Student: A phenylalanine sits amid the helices of this site on an Akkermansia regulatory protein of the ArsR family. What kind of minibinder suits it?

The target sequence is: MSECSCSEAVCSSTVREVEALAGVFKALGHPVRLMMVEMLMDGERCVCELQSGSGRDMSTISSHLNVLKQHGVVVCEQRGKNVYYALACPCLENVFSCLKGSIARR

The starting binder is: PSKEELRKLKREVNRTFFDMESPFESVIDALEKNPEKRRTARRMKRIMKIFAQLFDIVISMLEEQLDKLDS

The two are predicted to dock like this:
């Protein structure tokens, strides 16, 4: 699914949806977290690749990834000794509508 | 949530956006100094534009919910 749209949903959103989307916005509101989102635009990455690209230590990277995961921005999968992360929605221009769709399915 | 809770959330969203601008520009500036990171710098600028669009959407939704509580 490459198309994400939110124009109609924005006008009819519930308070719960607004709170969740505000939470996602705050989760994205950090330069390191947005840098990691950029790195994931080309596909999944293991944690070591994200650490190398960001220049931060592993504990910092793991904390940031957990924030993004808690808010549904990223998903992860363990493959052997490595954990791989990917954007939950690859549609950068419509991150909001894609994340809203994910929240609604819960 | 009460009107007060939604107003607080709106303030937090505003704070997040406006506090982010300077640190994010510093990240972009650092990336632009490295020729191998020019693509990354361009994409980070695009990401900031999308983050600003998300800001506008979230603020509009919060204002809409606050208006419903006033009616």
């Amino acid at each position: 699914m490459s198309e994400c749209s939110c124009s109609e949903a924005v006008c009819s959103s519930t308070v719960r949806e607004v709170e969740a989307l505000a939470g996602v916005f705050k989760a994205l509101g950090h330069p390191v977290r947005l840098m990691m989102v950029e790195m994931l635009m080309d596909g999944e990455r293991c944690v070591c690749e994200l650490q190398s690209g960001s220049g931060r230590d592993m504990s910092t990277i793991s904390s940031h990834l957990n924030v993004l995961k808690q808010h549904g921005v990223v998903v992860c999968e363990q493959r052997g000794k490595n954990v791989y992360y990917a954007l939950a929605c690859p549609c950068l221009e419509n991150v909001f509508s894609c994340l809203k769709g994910s929240i609604a399915r819960r | 949530p009460s009107k007060e809770e939604l107003r607080k959330l709106k303030r937090e969203v505003n704070r997040t956006f406006f506090d982010m601008e300077s640190p994010f520009e510093s990240v972009i500036d650092a990336l632009e100094k490295n020729p191998e990171k020019r693509r990354t710098a361009r994409r980070m600028k695009r990401i900031m534009k999308i983050f600003a669009q998300l800001f506008d959407i979230v603020i509009s939704m919060l204002e809409e919910q606050l208006d419903k509580l006033d009616s």

Tutor: That is target F25, and both binder helices rest against it. Every structure and change in binding we discuss is a prediction, with no measurement behind it. Each step mutates the best design so far, the incumbent, which stays unless something ranks higher.

Student: Binder L9, in the first helix, touches target E19 and A22. What does L9F do?

Tutor: It ranks lower. The ring keeps E19 but loses A22, so leucine probably fits this spot better.

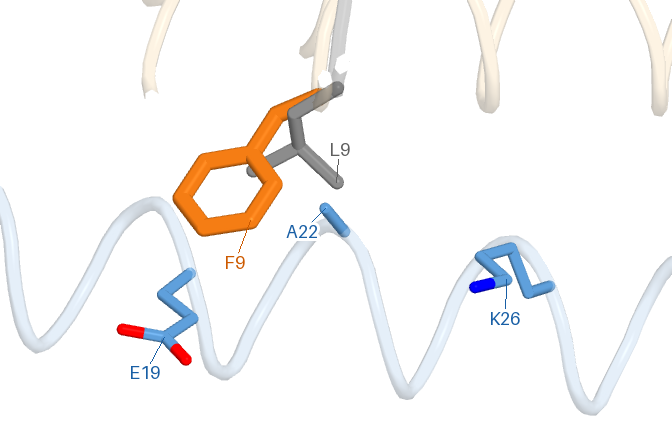
L9F near target E19, A22 and K26, with the old side chain gray, the new one orange and target residues blue. Each close-up shows one of several predicted models, with close polar atoms joined by dashes; the discussion ignores those that don't recur across predictions.

Student: And M20Y+T40V? M20 lies against target G29, H30, P31 and L34, while T40, in the second helix, grazes target E38.

Tutor: The predicted effect is negative. Tyrosine hydrogen-bonds to the target's H30 backbone but loses L34, and valine only brushes target M35. Lost hydrophobic packing may outweigh the new bond, though either mutation could be responsible.

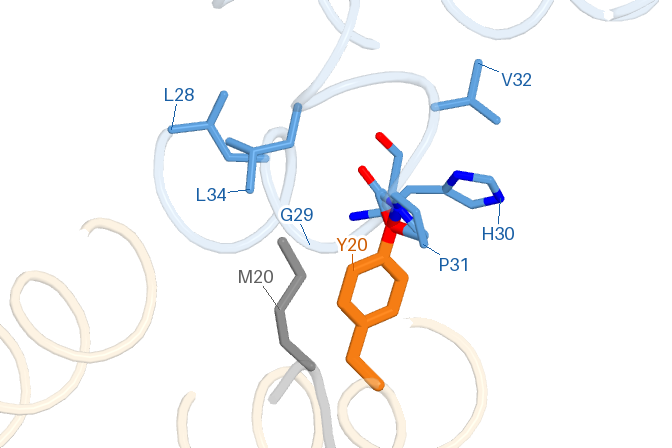
M20Y beside target G29, H30, P31 and L34.

Student: What about V13Y+R43Q? V13 touches target A22 and F25, and R43 forms salt bridges with target E38 and D42.

Tutor: That is a far poorer predicted binder, with no reliable placement. Crowding by tyrosine and loss of arginine's charge are both plausible causes.

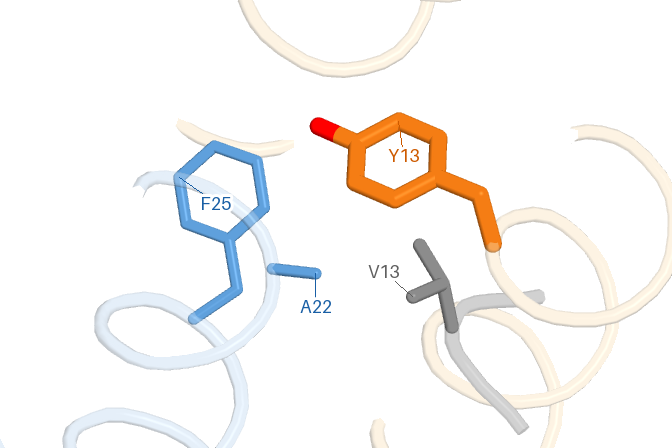
V13Y with target A22 and F25.

Student: P1Y+E12K changes the terminal proline against target V15 and the glutamate paired with target K26. How does it fare?

Tutor: It ranks far lower, and its position is uncertain. Lysine might repel K26, but I cannot separate that from the added bulk at the terminus.

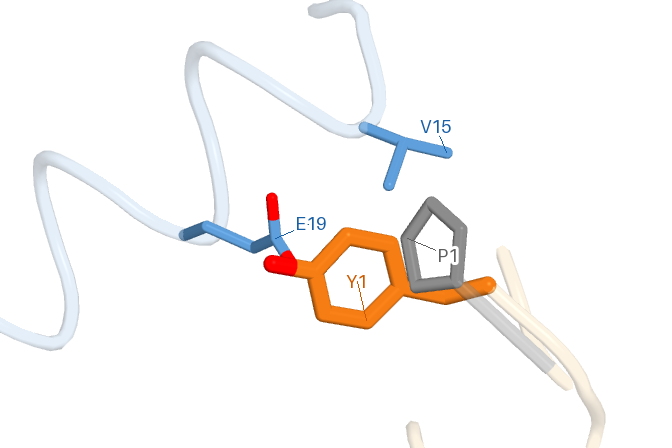
P1Y laid onto the earlier pose, near target V15 and E19.

Student: In P23S+Q65E, P23 in the first helix grazes target P31, and Q65 in the second skims target T14, V15 and V18. What happens?

Tutor: The pair is computed to be favorable and becomes the incumbent. Serine nestles against target G29, H30 and P31, hydrogen-bonding to the backbone of the first two, while binder E65 makes no lasting contact. The binder shifts: its M20 reaches target F25 and L28, its L9 reaches target V18, and its E12 and V13 draw away from their partners. Serine can donate hydrogen bonds where proline cannot, which may help, though this step doesn't isolate it.

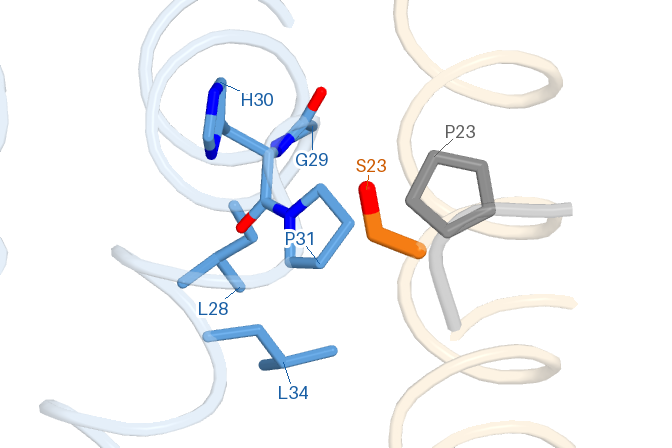
P23S by target G29, H30 and P31, with the old binder laid onto the new pose.

Student: Now binder T16 touches target F25 and K26, and binder F51, in the second helix, touches target L28, L92 and F96. What of T16S+F51Y?

Tutor: The predicted effect is strongly negative. Serine keeps only F25, while tyrosine hydrogen-bonds to the F25 backbone and leaves L92 and F96 as the binder shifts. Its hydroxyl may be unwelcome in that hydrophobic patch, although T16S could also contribute.

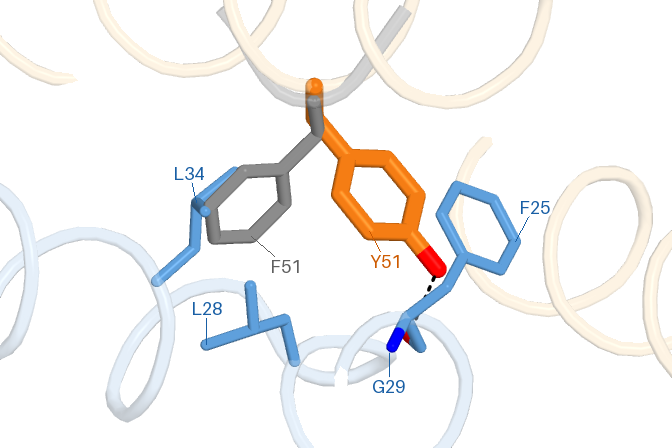
F51Y near target F25, L28, G29 and L34, with the old binder laid onto the new pose.

Student: And R43N? The incumbent's arginine lies against target M41 and pairs with target D42 and E93.

Tutor: It ranks lower. Asparagine holds on to nothing on the target, presumably because it lacks the reach and positive charge to engage those acids.

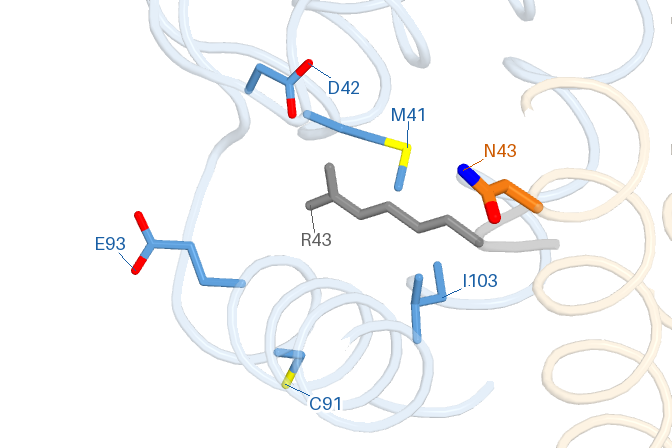
R43N near target M41, D42 and E93.

Student: T16V+I47K changes that threonine against target F25 and K26, plus a second-helix isoleucine touching target M41, L92 and E93. Where does it stand?

Tutor: It is a far poorer predicted binder, and no dependable arrangement emerges. Burying lysine's charge beside M41 and L92 could be costly even with E93 nearby, but losing threonine's hydroxyl may matter too.

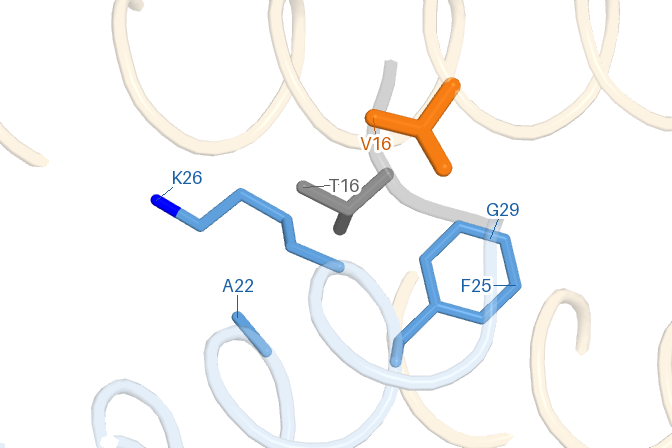
T16V near target A22, F25, K26 and G29.

Student: How does F51L do, replacing the ring against target L28, L92 and F96?

Tutor: It is computed to be highly unfavorable. Leucine touches target F25, L28 and L34 in a shifted pose, and binder S23 loses its bond to target G29. Hydrophobicity alone seems insufficient: phenylalanine's size and shape may hold the arrangement together.

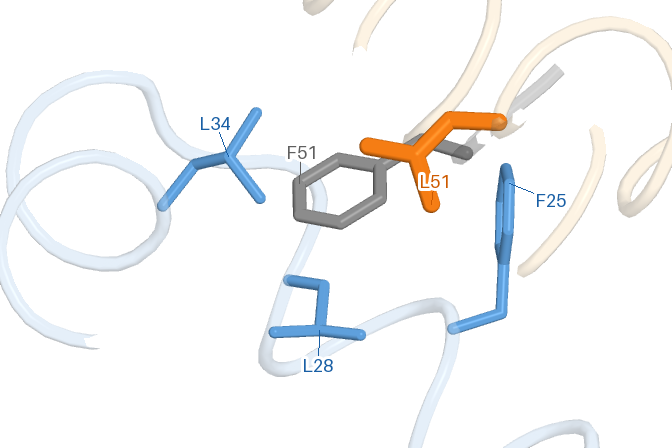
F51L with target F25, L28 and L34, the old binder laid onto the new pose.

Student: Binder F24, in the first helix, rests on target L34. What does F24W give?

Tutor: A much poorer predicted binder. Tryptophan adds target L28, but binder S23 loses its bond to target H30, and binder S23 and S26 both leave target P31. The larger ring may pry its neighbors away, so a local gain can carry a cost nearby.

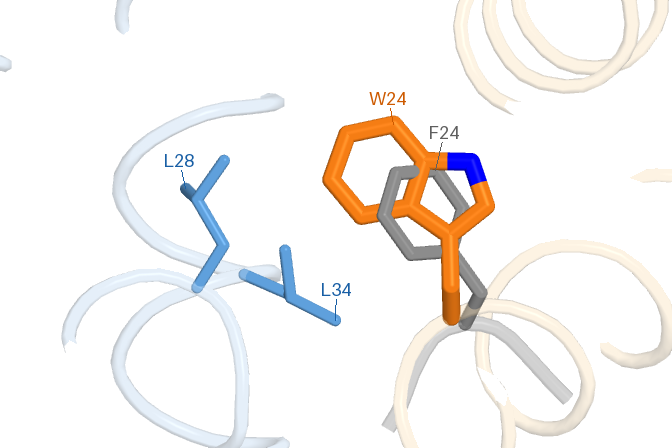
F24W beside target L28 and L34.

Student: L54E alters a second-helix leucine touching target L21, F96 and K100. How does it compare?

Tutor: It ranks higher and is carried forward. Glutamate retains L21 and F96 and forms a salt bridge with K100. Its carbon stem apparently preserves packing while its charged tip complements the lysine. Elsewhere, binder S23 gains a bond to the target's L28 backbone and binder F51 reaches target V95, though binder R43 loses target D42.

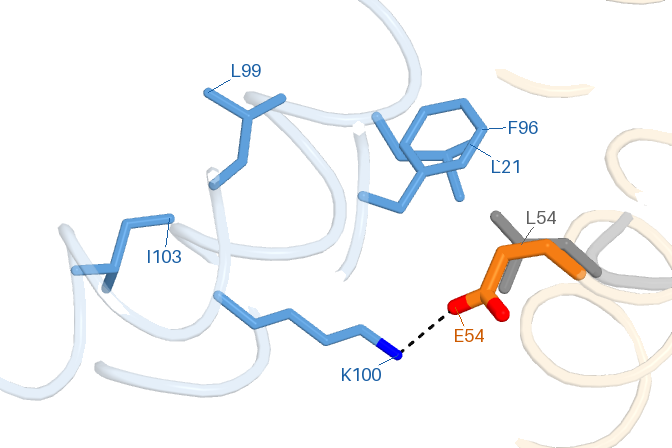
L54E with target L21, F96 and K100.

Student: What about P1A+M20F? The proline touches target V15, and the methionine now lies against target F25 and L28.

Tutor: The predicted effect is strongly negative. Alanine only skims V15, while phenylalanine keeps both of methionine's partners. Binder S23 loses its bond to target G29 and, along with binder S26, leaves target P31. The rigid ring may displace that stretch of helix, though P1A could share the blame.

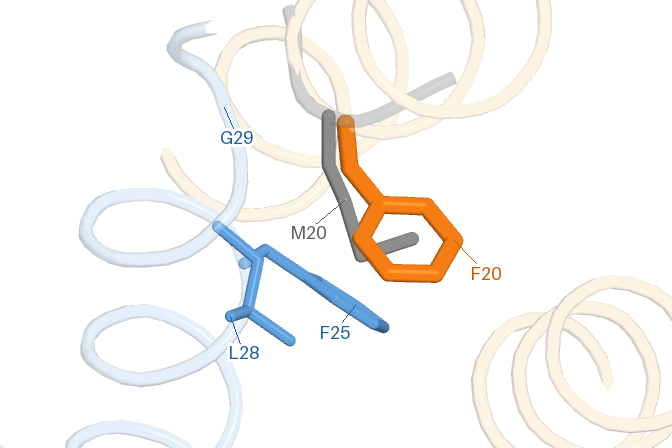
M20F beside target F25, L28 and G29.

Student: And S23F? That serine bonds to the backbone of target L28, G29 and H30, and also touches target P31 and L34.

Tutor: It ranks far lower, with no trustworthy pose. Phenylalanine has no hydroxyl to offer and is probably too large to sit so close to the target's backbone.

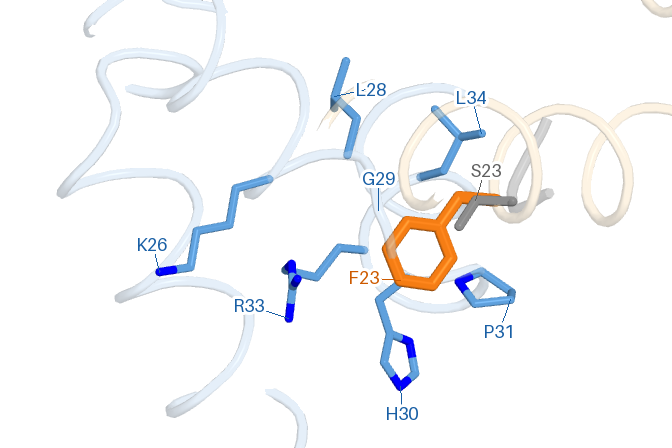
S23F laid onto the earlier pose, near target L28, G29, H30 and P31.

Student: Binder L31, in the first helix, rests against target E38. What does L31Y do?

Tutor: The predicted effect is about neutral, so the incumbent stays. Tyrosine hydrogen-bonds to E38 and binder K37 pairs with the same acid, but binder M44 leaves target E38 and M41. The gains and losses may cancel.

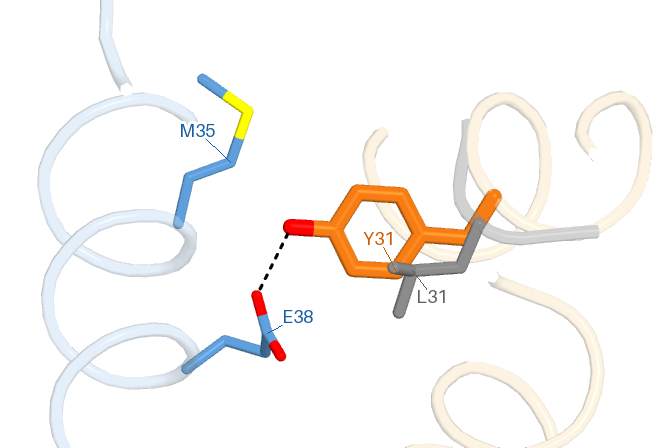
L31Y with target M35 and E38.

Student: In V13S+R43W, the valine now only grazes target V18, L21, A22 and F25, while the arginine touches target M41 and pairs with target E93. What follows?

Tutor: The pair is computed to be highly unfavorable, and the binder's placement is unclear. Tryptophan cannot form the salt bridge, and serine may weaken the first helix. Every replacement of R43 has ranked lower, but only R43N isolates that position.

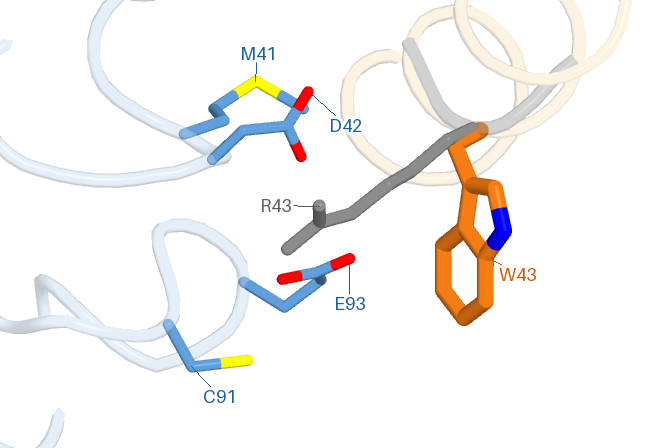
R43W laid onto the earlier pose, near target M41, D42 and E93.

Student: How about E12Q+R46K? Binder E12 just brushes target A22, and binder R46 has no lasting partner on the target.

Tutor: It ranks about level and is not carried forward. Glutamine settles against A22, while lysine stays unengaged. Both positions have already lost their starting salt bridges, which probably explains why mild changes matter little.

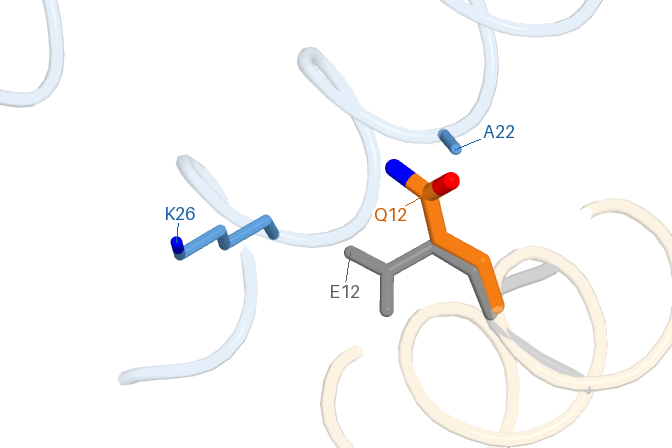
E12Q near target A22 and K26.

Student: And F17M+F51P? Binder F17 lies against target F25, and binder F51 against target L28, V95 and F96.

Tutor: That is a far poorer predicted binder, without a reliable pose. Two aromatic rings leave the interface, and proline probably disrupts the second helix, though the effects cannot be separated.

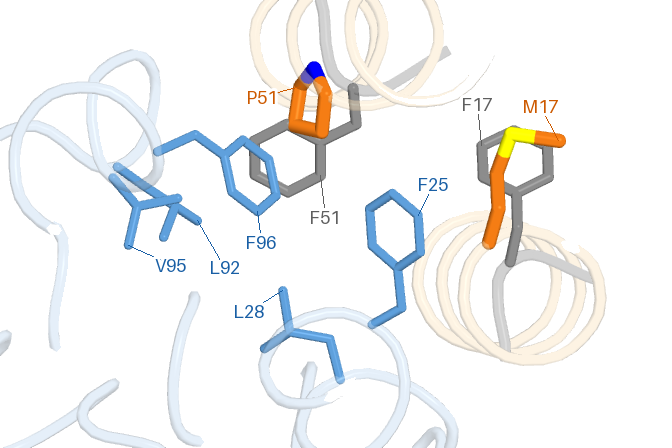
F17M+F51P laid onto the earlier pose, with target F25, L28, V95 and F96.

Student: Which design is best overall?

Tutor: The one carrying P23S+L54E+Q65E. It is a far better predicted binder than the start, and its interface is modelled with confidence.

Its sequence is: PSKEELRKLKREVNRTFFDMESSFESVIDALEKNPEKRRTARRMKRIMKIFAQEFDIVISMLEEELDKLDS

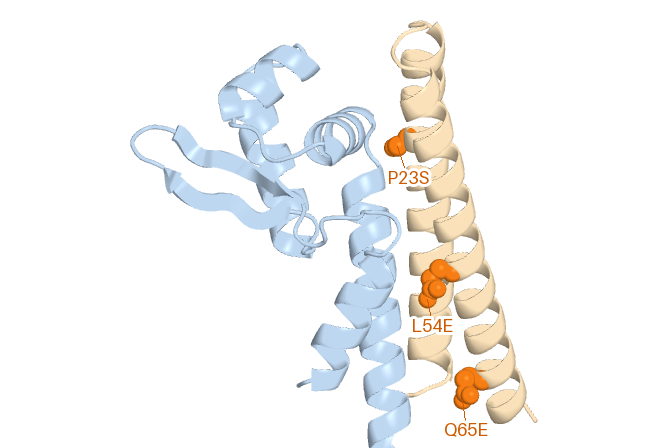
The whole final complex, with the target pale blue, the binder pale orange and the side chains of P23S+L54E+Q65E as orange spheres.

Student: So what does this target want from a binder?

Tutor: The predictions favor a closely fitted hydrophobic center. Binder T16, F17, M20 and F55 surround target F25, binder F24 covers target L34, and binder I47 meets target L92. Binder position 51 does best with phenylalanine, against target L28, V95 and F96.

Around that center, they favor specific polar partners: a small hydrogen-bonding serine at binder position 23 for the backbone of target L28 to H30, arginine at 43 for target E93, and glutamate at 54 for target K100. Binder positions 12, 31 and 46 tolerate the changes tried, and the contribution of Q65E is unknown.

They disfavor added bulk at binder positions 9, 23 and 24, and possibly 20, as well as losing the arginine at 43 or the phenylalanine at 51. A charge at 47 is also suspect. Weigh any new contact against what it displaces, especially the hydrogen bonds of binder S23.